# Fitting a minibinder to a SnoaL-like polyketide cyclase

Let's begin with a tryptophan. It sits in a loop near the end of our target, a SnoaL-like polyketide cyclase, and its broad ring is the landmark of a site built mostly from helices and loops. Facing it is a minibinder of 64 residues, folded into three helices.

Here is the target, possibly one domain of the full protein: MQTKEELRNEEAFRAIINRIINDGEVDLCERYMHPQMVIRRYGLASISTLLMPDRPAPPDGGAIEGFKAGLKQIRAAFPDWTHHIESVVAKDDRVSGTWTLNCTHLGTFMGLPPTQRPITMSEAGFTRFADGRMIEGWFIGDELALAQQLGIHWRAPTVSQ

And here is the starting binder: SDEHSRKLEEEVKDLPQFSEDQVREAVEIVMRFAEYFGLDPGDPEDFEFLSNFLRFLLFFLYHF

Computed backbone of the complex, before any changes:
């Protein structure tokens, strides 16, 4: 049985995906995201922990502006970028979920010219809410699948003999 | 080397709003990645790989 708070947080999580990301209602960010929100991403970003262990933590604030900037870049390169929610679980002050995105690479992304390829990538997120607003989140996506579908081929490192 | 770090910075100098400090930090991570995995930034194929890794790292480390 879900509490009123768990239900509110789940609905906010779904609104971030459906209204902000999918529908582009970026002015809703301040409604559903806490001004002190901190976002972390596993994957290529987490290799920085191995390679630069003294890297300072990101400063507080600015995560909403970073999210808006990233979404703007994504929409310029992938105008049909759409998340399809698969599962969502709310418990206490946390919401976790999985989704799959579909898009087409129609614009320049981080300097990579468009390939016109269809792209699908699965992701998961683990978030925490305060006062109905996301205040912490960490996410992981299938970055290898994304790179492959963009035509980028990763090679195995060479081991010295 | 400083030369290869500068070449990597040139690959991303015209990209969306990343601070000079963010670019330098990401390039440092990429150079350490190359050293850790035995990639040679002076080799054209390795440099292309490192350049693409830098683009993905910048986006996922600082945005989204």

Every structure and every verdict on binding comes from computation, with nothing measured.

That tryptophan is the target's W154. The binder's third helix lies against it and reaches across to the target's M110 and G70, while the second helix covers the target's L51 and M52. A script picks the changes, and we compare each variant with the parent, the best design up to that point.

## 1. E25→D + F53→Y

The binder's E25, in helix 2, forms a salt bridge with the target's R55. Its F53, in helix 3, rests on the target's L44 and W154. The short version for this pair: likely no change in binding, so we keep the parent.

The shorter aspartate loses the bridge, while tyrosine preserves the ring's contacts. That bridge seems dispensable, and there appears to be room for a hydroxyl at 53.

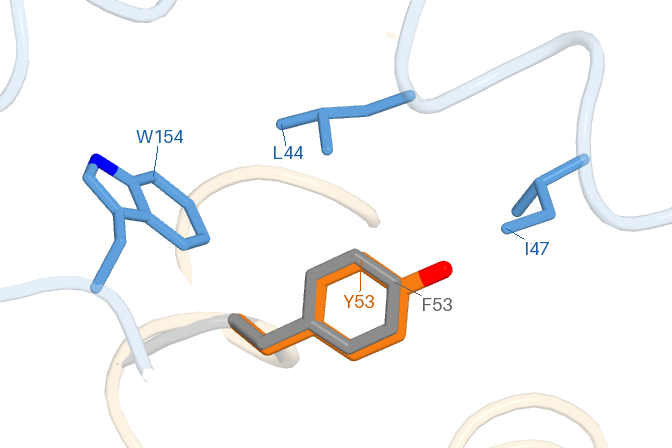
F53→Y beside the target's L44, I47 and W154, with the old side chain gray, the new one orange and target residues blue. Only one of the repeated predictions is pictured each time, with dashes for its possible hydrogen bonds; a bond that most other predictions lack is treated as absent in the text.

## 2. D46→E + F59→V

Both positions are in helix 3. D46 pairs with the target's R155, and F59 nestles among the target's G70, Q73, I74, F109 and M110. Introducing these changes sharply decreases predicted affinity, and the parent stays.

The variant has no reliable docked position, so we cannot read new contacts. Glutamate keeps the charge, whereas valine gives up a whole ring, which makes an underfilled pocket at 59 the likelier explanation.

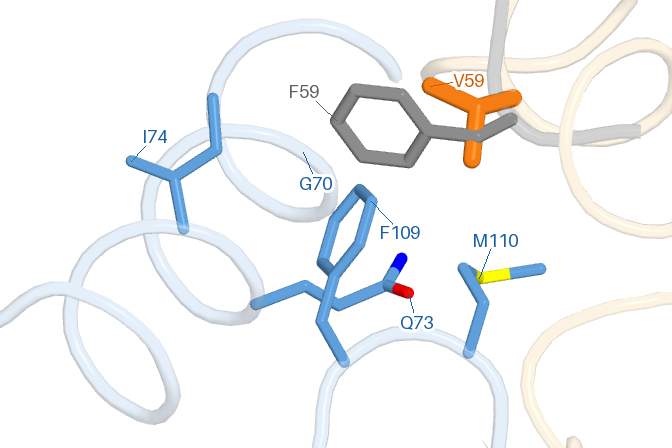
F59→V, laid onto the parent's pose, among the target's G70, Q73, I74, F109 and M110.

## 3. L15→N + F59→Y

L15, in helix 1, touches the target's M110, which also borders the pocket holding F59. The binder is altered at both positions, and its modelled grip is loosened. We stay with the parent.

Again the placement is uncertain. Both changes bring polar groups to a greasy patch, where they may shed water without finding hydrogen-bond partners. Either could be responsible.

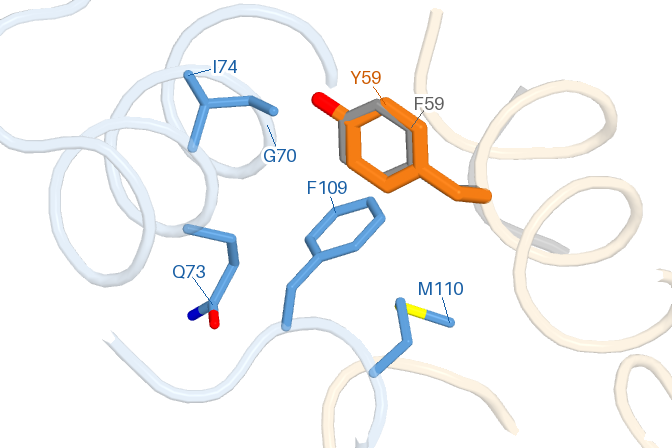
F59→Y with the target's G70, Q73, I74, F109 and M110.

## 4. R55→Y + F59→H

The binder's own R55, in helix 3, hydrogen-bonds to the backbone of the target's M110 and leans on M110 and L112. One turn along, F59 occupies its pocket. The short version: likely much worse binding, and the parent stands.

No dependable pose emerges. Tyrosine probably cannot reproduce arginine's backbone bond, and histidine is smaller and more polar than phenylalanine. The pocket seems to want a large nonpolar ring, although each change at 59 has come with a companion.

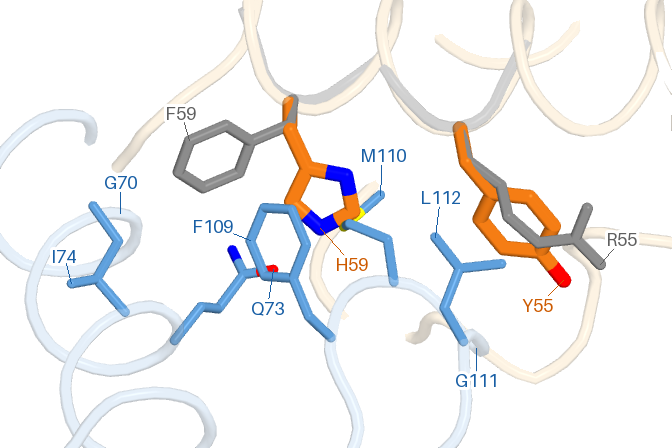
F59→H + R55→Y, laid onto the parent's pose, near the target's G70, I74, F109, M110 and L112.

## 5. F37→Q + F56→L

F37, in helix 2, lies on the target's P157. F56, in the middle of helix 3, presses against the target's L44, L146, A147, L150 and I152. Introducing this pair greatly increases predicted affinity, and it becomes our parent.

Q37 only grazes P157, and L56 retains just L44, A147 and I152. Elsewhere, the binder's F33 reaches the target's I47 and its F49 reaches R155, while F64 loses a backbone bond to the target's R41. Perhaps removing bulk lets the helices settle more comfortably, but the contacts alone don't explain so large a gain.

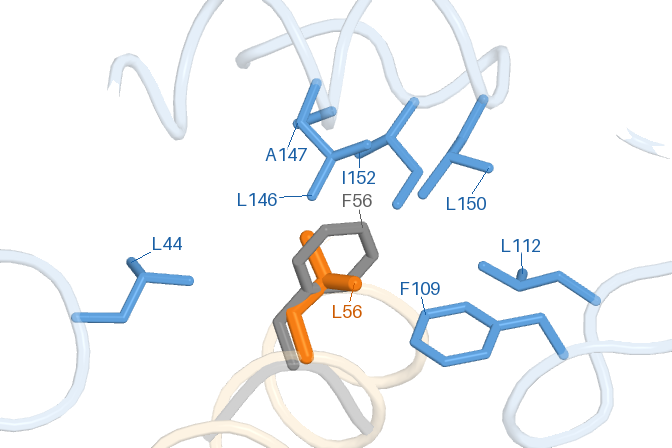
F56→L among the target's L44, L146, A147, L150 and I152.

## 6. F33→W + L57→R

F33, in helix 2, covers the target's I47 and L51, and L57, in helix 3, touches the target's L44. With the binder altered this way, its predicted grip is greatly loosened. The parent remains.

Tryptophan adds contact with the target's W154, and arginine hydrogen-bonds to the backbone of L44 and A45. However, the binder's R32, F49 and L61 each lose packing. The extra bulk may wedge the surfaces apart, and burying a charge beside L44 may cost more than those bonds repay.

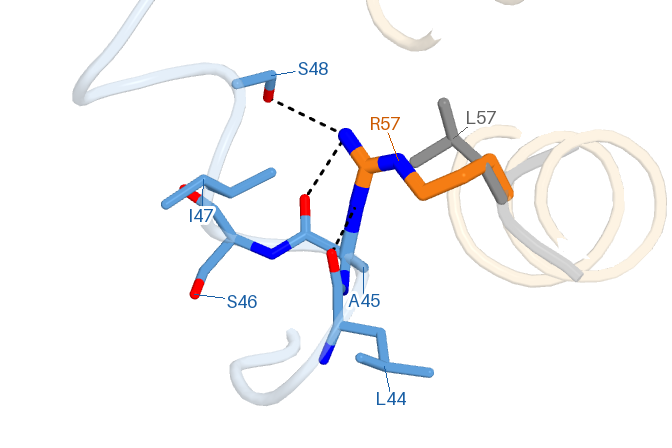
L57→R beside the target's L44, A45, I47 and S48.

## 7. L39→Y + H63→F

L39, in the loop before helix 3, brushes the target's R155. H63, at the far end of that helix, touches the target's A69 and hydrogen-bonds to Q73. The short version: likely better binding, so we carry both changes forward.

Y39 hydrogen-bonds to the backbone of R155 and lies along A156 and P157. The binder's D43 trades its bridge with R155 for a hydrogen bond to the target's T158, and D46 bonds to that threonine's backbone. Meanwhile F63 spreads over A69, G70 and Q73. Tyrosine may organize the target's tail, and phenylalanine may suit the flat surface that glycine leaves on a helix.

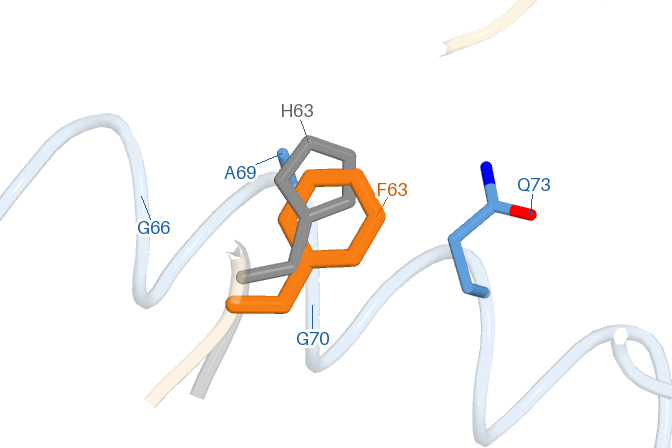
H63→F against the target's G66, A69, G70 and Q73.

## 8. N52→E + F53→L

These neighbours sit in helix 3, N52 against the target's I152 and F53 against L44, I47 and W154. Introducing the two changes decreases predicted affinity, and we set them aside.

E52 still meets I152, but L53 no longer reaches I47. Since tyrosine was tolerated at 53, an aromatic ring may be what fills this space. A new charge beside isoleucine could also contribute.

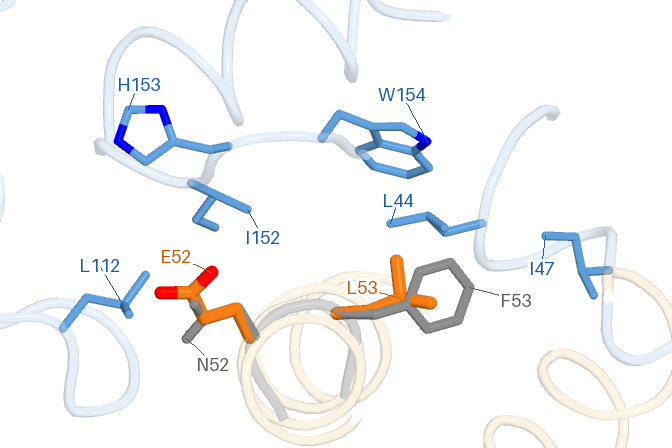
F53→L + N52→E near the target's L44, I47, I152 and W154.

## 9. N52→T + F64→W

N52 touches the target's I152, and F64, the binder's last residue, sits against the target's F67, G70 and I74. The binder is altered at both, and its computed grip is weakened. The parent holds.

Threonine keeps I152 and tryptophan adds L71, but the binder's L56 slips off the target's A147. The larger ring might displace the helix, or threonine, branched close to the backbone, might suit it poorly.

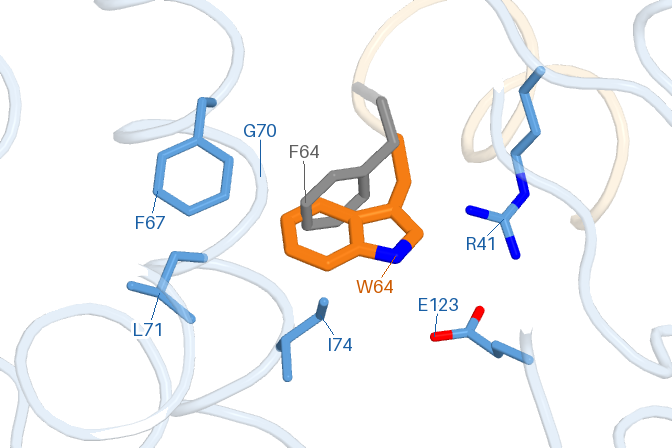
F64→W among the target's F67, G70, L71 and I74.

## 10. L56→T + Y62→I

In helix 3, L56 meets the target's L44, A147 and I152, while Y62 only skims the target's R55. The short version: likely far worse binding, so neither change is kept.

The model cannot place this variant with confidence. Threonine is short and polar, plausibly a poor match for the hydrophobic patch under 56, though losing Y62 could matter too.

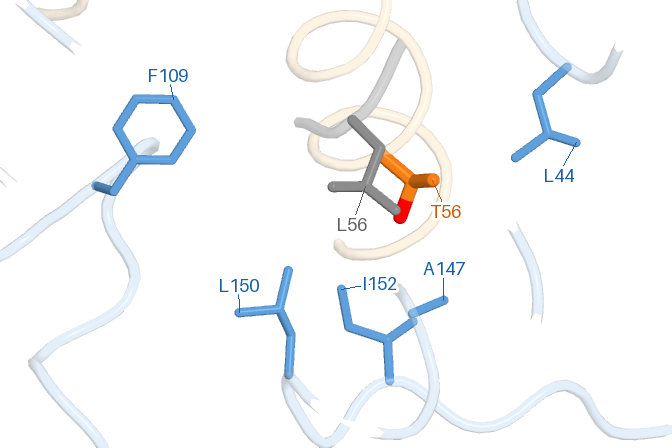
L56→T with the target's L44, A147, L150 and I152.

## 11. E45→W + D46→F

At the start of helix 3, E45 and D46 both form salt bridges with the target's R155. D46 also touches P157 and hydrogen-bonds to T158. Introducing two aromatic rings here lowers predicted affinity, and the parent stays.

W45 lies on the target's H153 and R155, and F46 on R155, A156 and P157. Both bridges disappear, along with the bonds from positions 43 and 46 to T158. Nonpolar contact seems a poor substitute for charge pairing here.

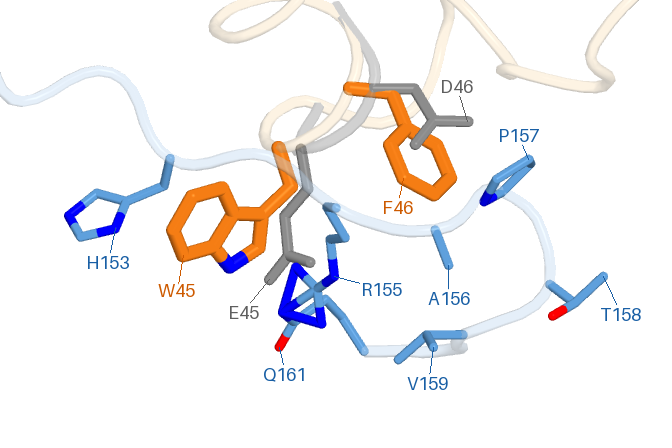
D46→F + E45→W along the target's H153, R155, A156, P157 and T158.

## 12. P16→E + Q17→L

Now to the loop after helix 1, where P16 has no lasting contact with the target and Q17 hydrogen-bonds to the target's Q73. The binder is altered at both, and its predicted grip is tightened. This is our new parent.

E16 also stays clear of the target. L17 lies against Q73, the binder's F63 lets go of that residue, and F59 regains the target's G70. Leucine may extend the nonpolar cluster around F59, or replacing proline may relax the loop.

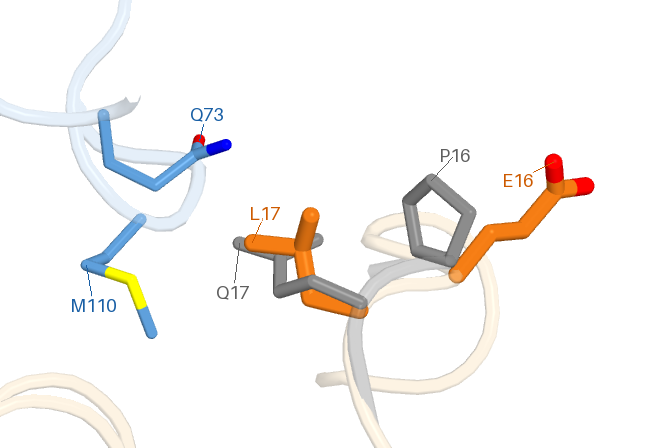
Q17→L + P16→E near the target's Q73 and M110.

## 13. D46→I + L61→F

D46 holds the target's R155 and T158, and L61, late in helix 3, touches the target's A45 and R55. The short version: likely worse binding, and we keep the parent.

F61 has the same partners as leucine. I46 merely rests on R155, and the binder's D43 again loses T158. Despite a new backbone bond from Q37 to T158, the likely cost is the broken polar network around 46.

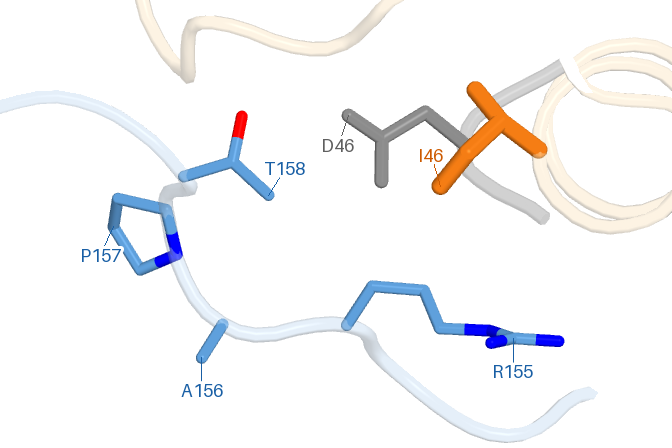
D46→I beside the target's R155, A156, P157 and T158.

## 14. F33→H + Q37→K

In helix 2, F33 covers the target's I47 and L51, and Q37 grazes P157. Introducing these changes leaves predicted affinity about the same, so the parent is retained.

K37 stays peripheral, H33 hardly reaches L51, and the binder's Y36 loses the target's L50 and L51. The contacts don't explain why this costs so little, but this edge of the interface may be forgiving.

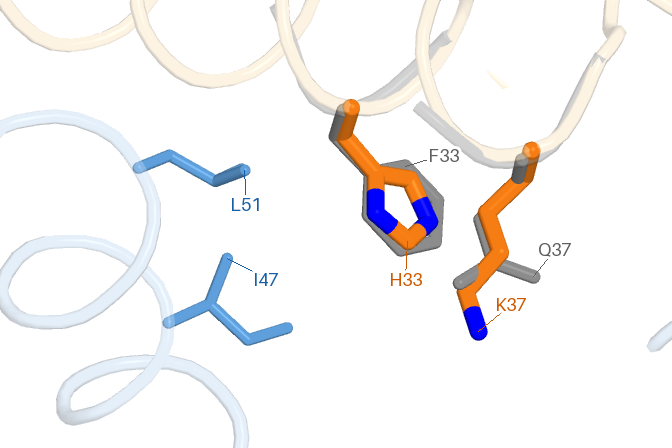
F33→H + Q37→K with the target's I47 and L51.

## 15. F18→Y + L56→M

F18, in the first loop, rests on the target's M110, while L56 meets L44, A147 and I152. The binder is altered at both, and its expected grip is loosened. We drop the pair.

Y18 keeps M110. M56 gains L146 and L150 but loses L44, resembling the original phenylalanine in its longer reach. Compact leucine may simply fit better, though the new hydroxyl at 18 could share the cost.

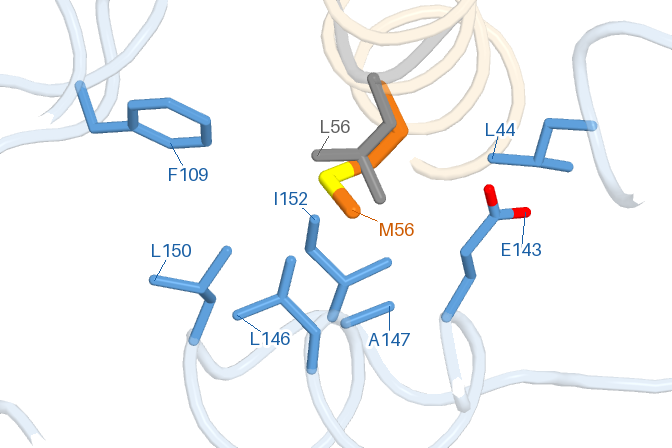
L56→M among the target's L44, L146, A147, L150 and I152.

## 16. Y39→L + F63→H

These changes restore two starting residues. Y39 bonds to the backbone of the target's R155 and lies on A156 and P157. F63 covers the target's G66, A69 and G70, with a backbone bond to F67. The short version: likely much worse binding, so the parent stands.

H63 recovers its bond to Q73, but L39 scarcely meets R155, and the binder's D43 and D46 lose bonds to T158. This supports the value of the aromatic pair without telling us which member matters more.

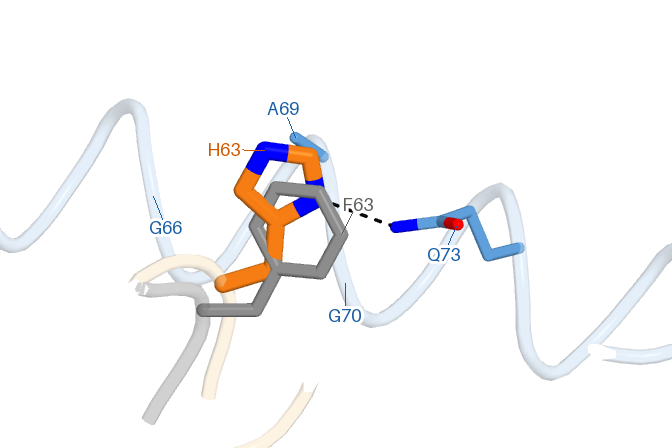
F63→H against the target's G66, A69, G70 and Q73.

## 17. F18→V + F33→L

F18 rests on the target's M110, and F33 on I47 and L51. Introducing these smaller side chains decreases predicted affinity, and the parent stays.

V18 nearly loses M110, L33 keeps only L51, and the binder's F53 also leaves I47. Because histidine was tolerated at 33 with even less contact, suspicion falls more on position 18.

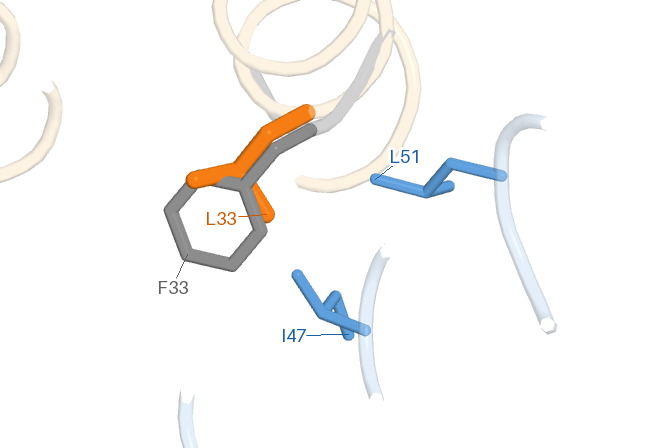
F33→L beside the target's I47 and L51.

## What this target wants

The best design is variant 12, which carries P16→E + Q17→L + F37→Q + L39→Y + F56→L + H63→F. It has a confidently modelled interface and is predicted to bind far better than the start.

Here is its sequence: SDEHSRKLEEEVKDLELFSEDQVREAVEIVMRFAEYQGYDPGDPEDFEFLSNFLRLLLFFLYFF

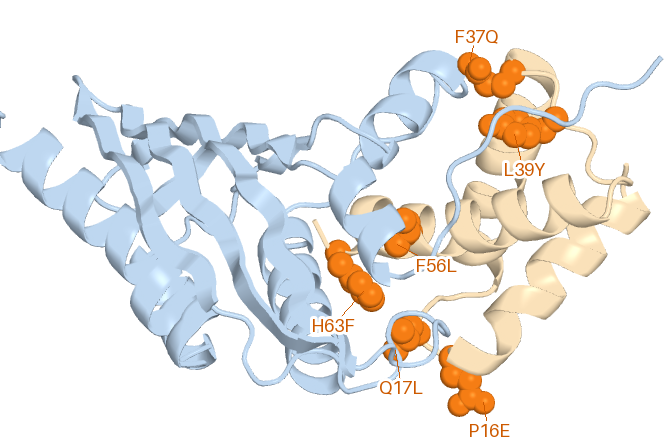
The final complex, with the target pale blue, the binder pale orange and the side chains that differ from the start as orange spheres.

Our changes came in pairs, so advice on any single position is an inference. The predictions favor a hydrophobic third helix with closely matched side chains: an aromatic ring at 53 against the target's W154, leucine at 56 between L44 and I152, and phenylalanine at 59 beside F109 and M110. Phenylalanines at 63 and 64 cover the target's helix around G70, and the binder's L15, L17 and F18 supply nonpolar cover for M110 and Q73.

At the target's tail, the predictions favor polar partners: tyrosine at 39 for the backbone, and acidic residues at 43, 45 and 46 for R155 and T158. The binder's positions 25, 33 and 37 look more tolerant.

They disfavor small or polar residues at 56 and 59, greasy replacements for D46, and added bulk or charge against L44. Above all, extra contacts alone do not improve predicted binding here, and the side chain's size and chemistry appear to count for more.